Our target is a protein annotated as a glycosyltransferase, from an unclassified member of the Eubacteriales; the sequence may cover just one domain.

Here is the target: MEKQITYILPLLGRYEELAQSLYDTIESLKKIKDYIKLIVVLDGENWSSIPLIQMLKFEFEDVLVIEENQQTGILQILYDKAISEVDTRYIYFGMIGNVLSKENIEAFMVDPSSFTEIIEGGKK

And here is our starting binder, a 65-residue miniprotein: QELPKFSKKEVRRIRAAFFRRMARRAKKRGLEMIPIPQPPLGDDEDDGYSTQRQAAAMLASLRAQ

Predicted structure:
Amino acid sequence: MEKQITYILPLLGRYEELAQSLYDTIESLKKIKDYIKLIVVLDGENWSSIPLIQMLKFEFEDVLVIEENQQTGILQILYDKAISEVDTRYIYFGMIGNVLSKENIEAFMVDPSSFTEIIEGGKK
Amino acid sequence: QELPKFSKKEVRRIRAAFFRRMARRAKKRGLEMIPIPQPPLGDDEDDGYSTQRQAAAMLASLRAQ
């Protein structure tokens, strides 16, 4: 089945403050790897050397890593870089710490029109 | 650097405005945004700092053209 969703994960901020949340986020993404293509956008060169980025490349066949050389601190710039590379119908704007579950994906694909508002707490 | 202290209401407003903009930008490329699940509200424990930084980054994006 062709994947219909691209998950965009911007890495913005300080790795030292975000390391555990990033690890947890990657673990949650592994649970849905068969449903999504993954684009990771690095805000600055400091992210490129993090071993978790190599783990992402190893675990995901469909990962694209986009590097911004200098830290911008601007989330829209990172998302915009990813948007130009998306080749699926649907896009999910992810963040470290956000959860996109298999259940949410399945519910969305059954009835996309029921998802007209921002979903909170994993409901509709 | 001093982080602004956004109330929960302000954070929701900033997030909504930011993702409406991103949905429009995705739509211009023929893409449909999946509505973003947010963490449960009402708990700022260890994530209050991260929430404030995210809101600030979104607000900075909204102010930049």

The site spans a target helix carrying L75, Q76, Y79 and D80, a strand from Y90 to F93, and nearby loops. The binder meets it with two helices and the long loop between them. Every structure and outcome you will see is a computed prediction, with no assay behind it. At each step, a script mutates the baseline, our best design so far, and we compare the two.

## Step 1: L31I and I36P

We begin in the binder's loop, where L31 rests against target V86 and I91, and I36 against Y92. With L31I and I36P, the modelled interface improves, and both join the baseline.

I31 keeps those neighbors and adds Y90, while P36 has no lasting target contact. A β-branched residue may suit this strand-like stretch, and proline may stiffen the loop, but we cannot divide the credit.

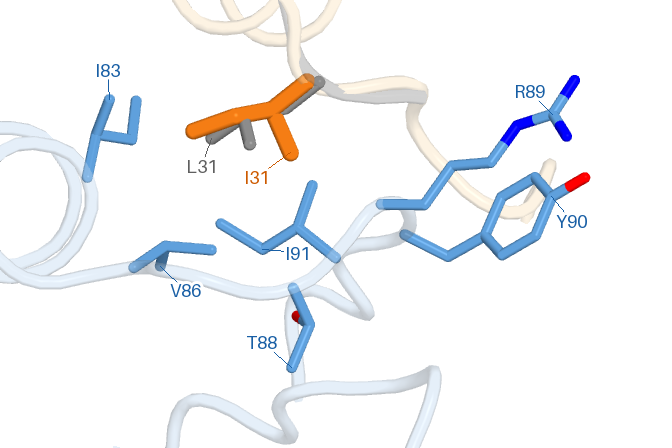
L31I near target V86, Y90 and I91, with the old side chain gray, the new one orange and target residues blue. The close-ups each come from a single predicted structure, whose polar contacts are dashed; the text follows the consensus of the predictions, so the two can differ.

## Step 2: F19Y, M33Q and Q54N

Binder F19 in helix 1 and M33 in the loop both touch target F93. Q54, in helix 2, touches M95 and hydrogen-bonds to N98. We try F19Y, M33Q and Q54N, and the design ranks far lower.

The model cannot place it reliably. Putting two polar groups beside hydrophobic F93 is a plausible cause.

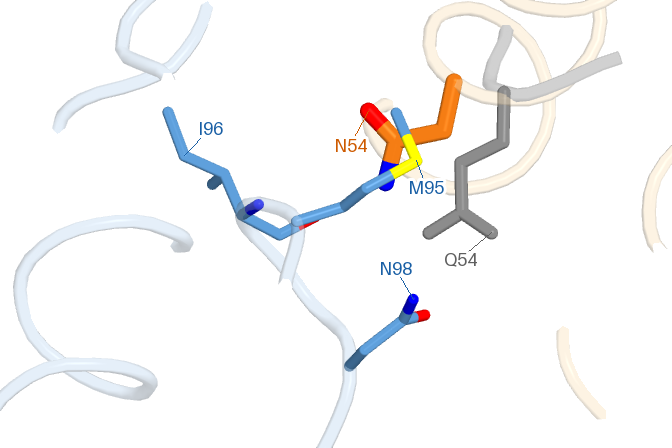
Q54N with target M95, I96 and N98.

## Step 3: F18Y and A26G

Now F18Y and A26G, both in helix 1. F18 lies against target L75 and Y79; A26 just grazes I83, I91 and F93. Predicted affinity decreases sharply.

Again, no dependable binding arrangement emerges. The hydroxyl may be awkward to bury, or glycine may loosen the helix.

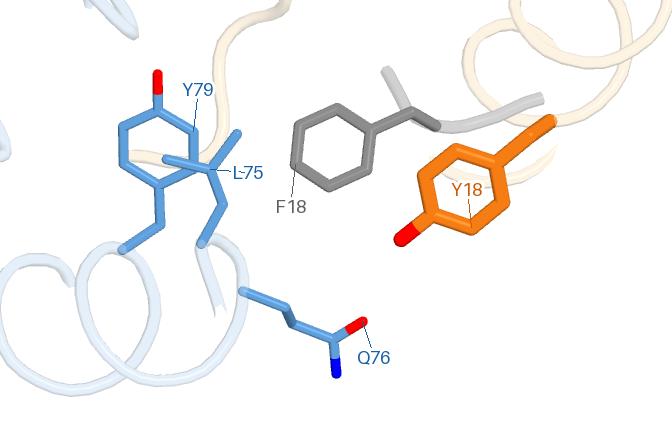
F18Y, overlaid on the earlier design's pose, with target L75, Q76 and Y79.

## Step 4: F18V and R21M

Staying in helix 1, we pair F18V with R21M, which replaces an arginine hydrogen-bonded to target Q76. The modelled interface deteriorates.

Valine seems too short to reach L75 and Y79 as phenylalanine does. Methionine touches Q76 but loses the hydrogen bond. Either loss could matter.

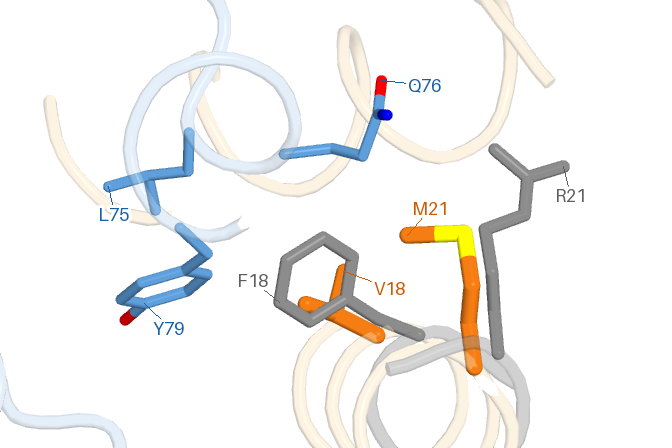
F18V and R21M with target L75, Q76 and Y79.

## Step 5: P37E, A60K and S61A

Binder P37 in the loop and A60 in helix 2 have no consistent partners, while S61 hydrogen-bonds to the backbone of target L75 and Q76. With P37E, A60K and S61A, predicted affinity increases, and we keep all three.

E37 touches L100 and hydrogen-bonds to N104. K60 lies along I74 and bonds to the G73 backbone. A61 gives up serine's bonds but touches Q76. The likely gain is that two idle positions now reach the target, though no mutation is tested alone.

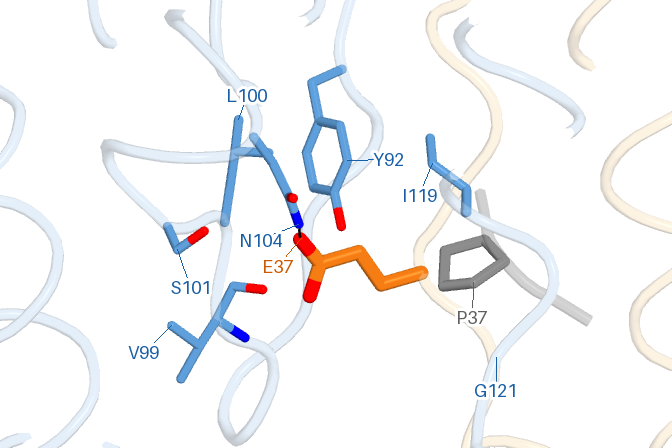
P37E with target L100, S101 and N104.

## Step 6: M22L and A26Q

Binder M22 spans target Q76, Y79 and F93, one helical turn from little A26. The M22L, A26Q variant ranks much lower.

The binder adopts a different pose, with L22 retaining only F93 and Q26 finding no regular partner. Branched leucine may fit poorly where flexible methionine sits, or glutamine may be too big.

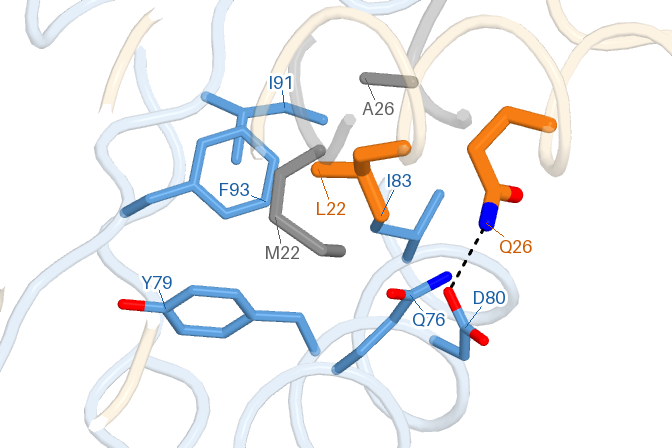
M22L and A26Q with target Q76, Y79, I83 and F93.

## Step 7: F18Y and P35L

We revisit F18Y, beside target L75 and Y79, now with P35L, at a loop proline touching F115 and I119. The modelled interface deteriorates badly.

Y18 keeps its neighbors and adds a hydrogen bond to Q76; L35 touches I119 and makes a backbone bond with F115. Helix 2 loses contacts with M95 and I74, but these changes hardly explain so large a drop. Notice that F18Y is shared with step 3.

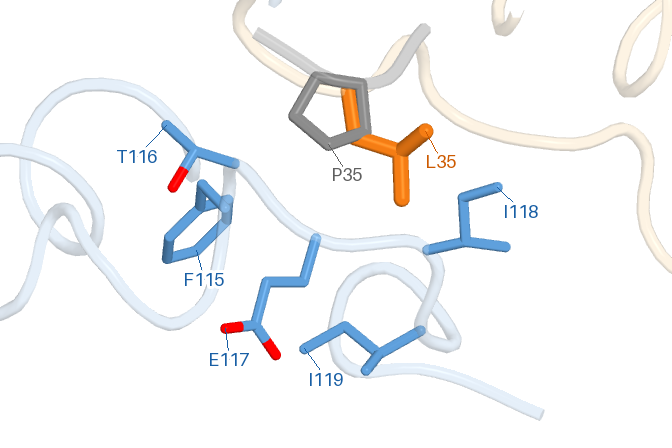
P35L with target F115 and I119.

## Step 8: R53F and K60R

In helix 2, R53 forms a salt bridge with target E17, and K60 engages G73 and I74. After R53F and K60R, predicted affinity decreases.

F53 touches L12, and R60 keeps the G73 bond but leaves I74. Binder Q54 also loses its bond to N98. The new hydrophobic contact apparently cannot repay these losses.

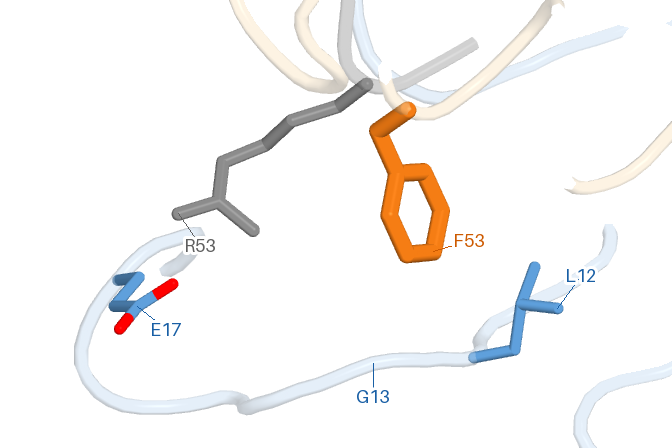
R53F with target L12, G13 and E17.

## Step 9: R21N, I34L and A61M

Binder I34 nestles among target I5, Y90, Y92 and F108, its backbone bonded to I91. R21 and A61 both meet Q76. Together, R21N, I34L and A61M rank far lower.

L34 keeps the same partners and M61 still touches Q76, but the shorter N21 loses contact. Helix 2 also loses bonds to I96 and N98 and a contact with M95, perhaps because bulky M61 displaces it.

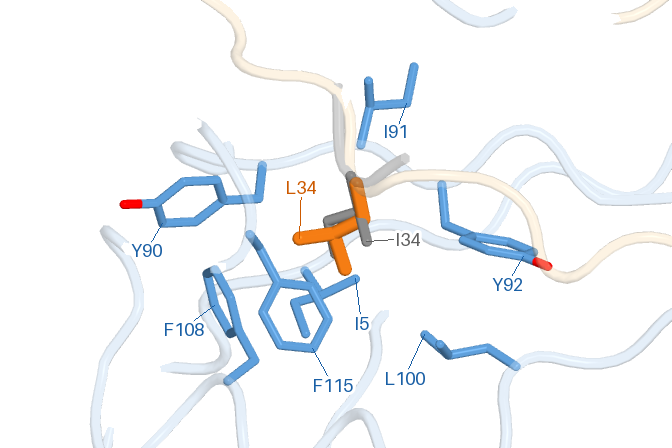
I34L with target I5, Y90, Y92 and F108.

## Step 10: R29A and P35L

R29, in helix 1, leans on target I83 and S84. We combine R29A with P35L, the mutation beside F115 and I119, and predicted affinity is about unchanged, so the baseline stays.

A29 only brushes I83, while L35 bonds to the F115 backbone and touches F115 through I118. Unless these effects cancel, both mutations are tolerated, which points toward F18Y as the trouble in step 7.

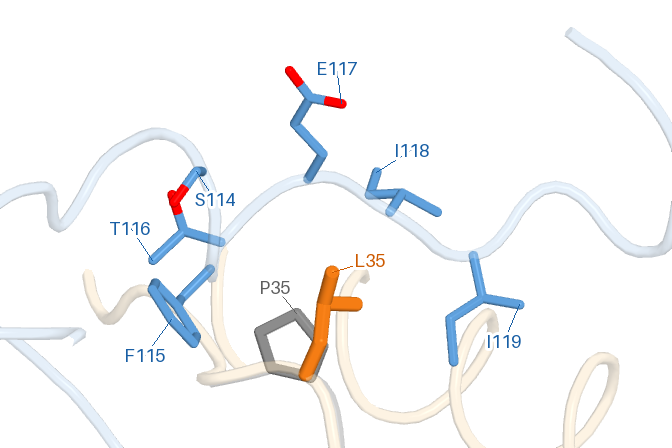
P35L with target F115, T116, E117 and I118.

## Step 11: Q38L and Q54N

Binder Q38, in the loop, has no stable partner. Q54 touches target M95 and bonds to N98 and the I96 backbone. With Q38L and Q54N, the ranking holds level, and neither is kept.

L38 skims N98 and E120. N54 loses only the N98 bond. That tolerance suggests step 2's drop comes mainly from F19Y, M33Q or both.

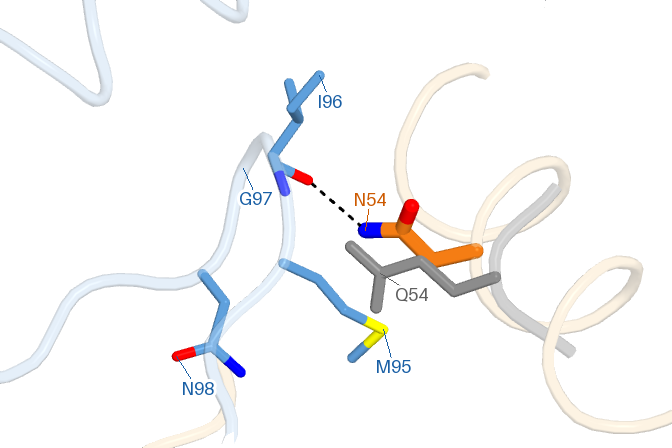
Q54N with target M95, I96 and N98.

## Step 12: F18W and P36F

Next, two large rings: F18W beside target L75 and Y79, and P36F, where proline lightly meets Y92 and I119. The design ranks lower.

W18 adds Q76, and F36 reaches L100, N104, I105, F108 and F115. Yet binder P35 loses I119 and M58 loses M95. The extra bulk may disturb the fit; more contacts need not mean a better design.

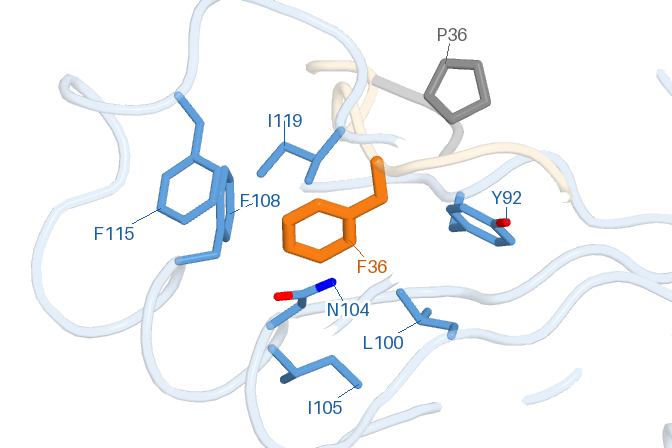
P36F with target L100, N104, I105, F108 and F115.

## Step 13: R21H, R25K and I31V

Binder R21 bonds to target Q76, R25 forms a salt bridge with D80, and I31 touches V86, Y90 and I91. We make R21H, R25K and I31V, and the modelled interface deteriorates.

All those interactions survive, though binder M22 loses Q76. The contacts offer no clear explanation.

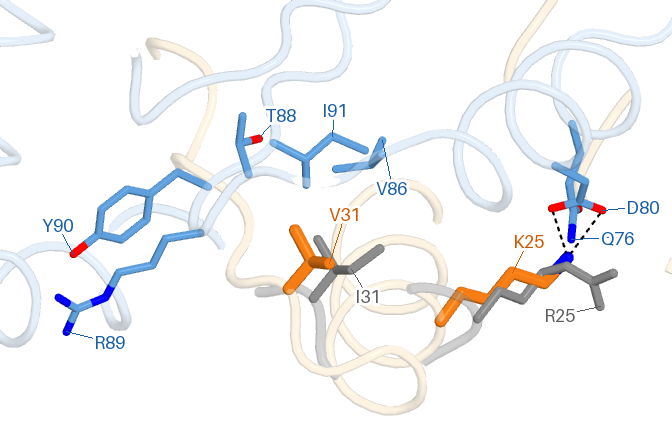
I31V and R25K with target D80, V86, Y90 and I91.

## Step 14: F18W, R29D and Q65L

F18W returns with R29D, beside target I83 and S84, and Q65L, at the binder's tip, which grazes Q76. Predicted affinity decreases.

W18 and L65 both touch Q76, but R21's bond to it disappears, perhaps through crowding. D29 scarcely reaches I83. Every variant replacing F18 has ranked lower, suggesting a close fit for phenylalanine, though each carries other mutations.

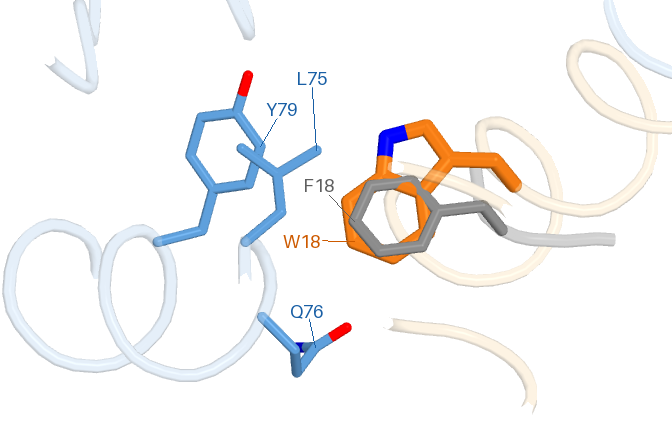
F18W with target L75, Q76 and Y79.

## Step 15: R15S and E32Q

R15, in helix 1, makes only glancing contact with target M95. E32, in the loop, touches Y90 and forms backbone bonds with R89 and I91. R15S with E32Q leaves the modelled interface about as good as before, and the baseline stands.

S15 has no regular partner. Q32 keeps its contacts and adds F108 and P112. Position 32 probably works chiefly through its backbone.

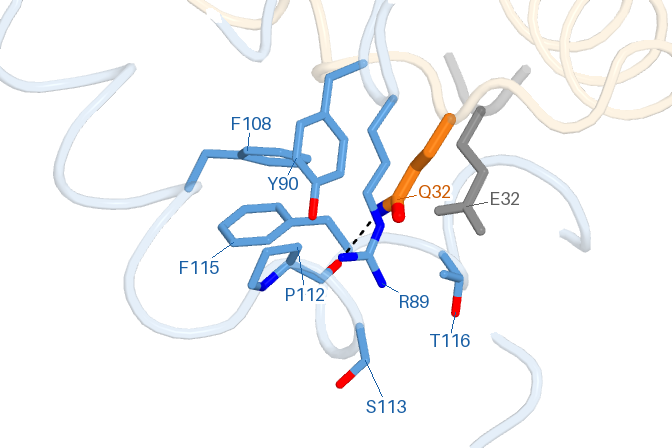
E32Q with target R89, Y90, F108 and P112.

## Step 16: A26E and E37K

A26E puts a charge beside target I83, I91 and F93. E37K reverses the charge of the residue meeting L100 and N104. Predicted affinity decreases steeply.

The model finds no trustworthy placement. Burying glutamate would be costly, and lysine cannot accept hydrogen bonds as E37 can. All three A26 variants fall heavily, hinting at a need for a small, helix-friendly residue, though none isolates it.

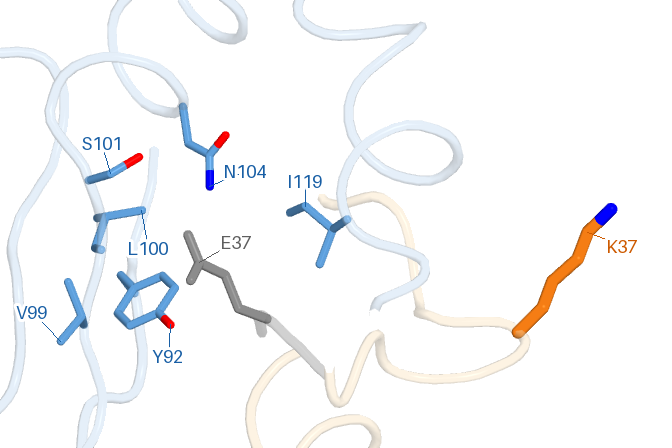
E37K, overlaid on the earlier design's pose, with target L100, S101 and N104.

## Step 17: Q54N and A61S

In helix 2, Q54N shortens the residue meeting target M95, I96 and N98, and A61S restores serine beside Q76. The design ranks about the same, so we keep neither.

N54 again loses N98, while S61 regains its bonds to the L75 and Q76 backbone. This suggests step 5's gain comes mostly from E37, K60 or both.

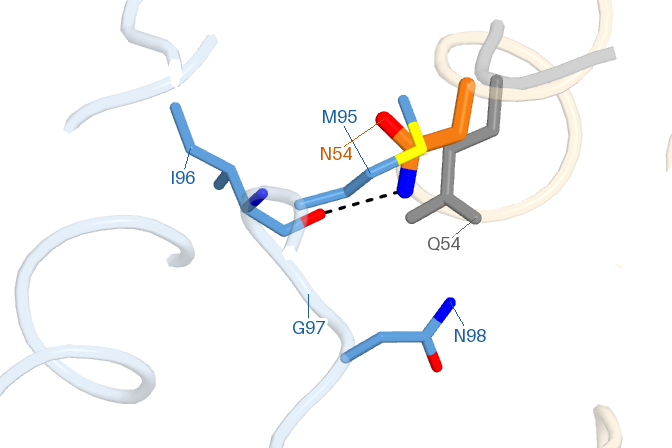
Q54N with target M95, I96 and N98.

## Step 18: Q38L and A57L

We try Q38L again at that unengaged loop position, now with A57L in helix 2, where alanine just brushes target L12 and L75. The modelled interface improves, and both enter the baseline.

L57 settles against L12. L38 touches I118 and forms backbone bonds with I119 and G121, and binder E37 gains a bond to S101. Since Q38L brings no gain in step 11, L57 may be the difference, or the two may cooperate.

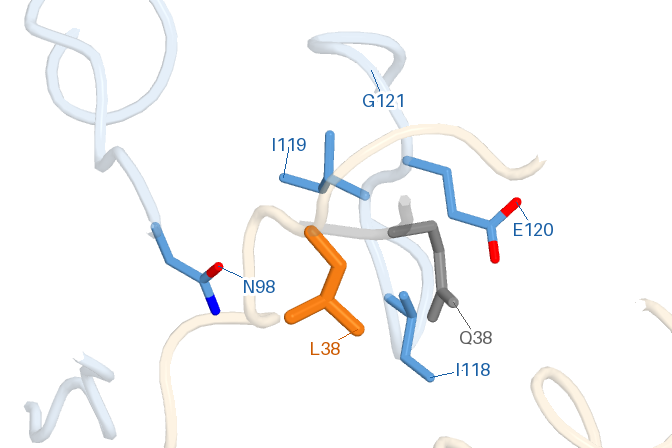
Q38L with target I118, I119 and G121.

## What this target wants

The best design carries L31I, I36P, P37E, Q38L, A57L, A60K and S61A. It ranks far higher than the start, with a confidently predicted interface.

Its sequence is: QELPKFSKKEVRRIRAAFFRRMARRAKKRGIEMIPPELPPLGDDEDDGYSTQRQAALMLKALRAQ

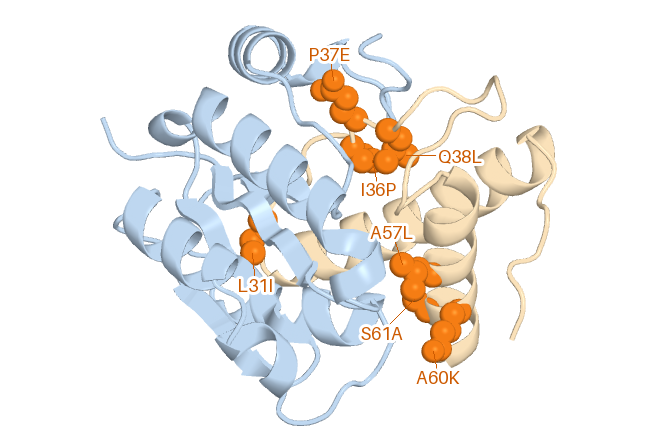
The final complex, with the target pale blue, the binder pale orange and side chains that differ from the start as orange spheres.

So what do the predictions favor, remembering that mutations always come in groups? In binder helix 1, they favor F18 against target L75 and Y79, M22 against Y79 and F93, a small alanine at 26, and arginines at 21 and 25 for Q76 and D80.

In the loop, they favor hydrophobic I31, M33 and I34 along the target strand, with backbone bonds from positions 32 and 34. Further along, P36 and L38 pair with the target's tail around I119, and E37 offers hydrogen-bond acceptors near S101 and N104.

In helix 2, they favor R53 near target E17, leucine at 57 against L12, and lysine at 60 for the G73 backbone. Binder positions 15, 35, 54 and 61 appear to accept some substitutions.

The predictions argue against replacing F18 or A26, placing polar groups beside target F93, reversing the charge at 37, and adding bulk merely to collect contacts.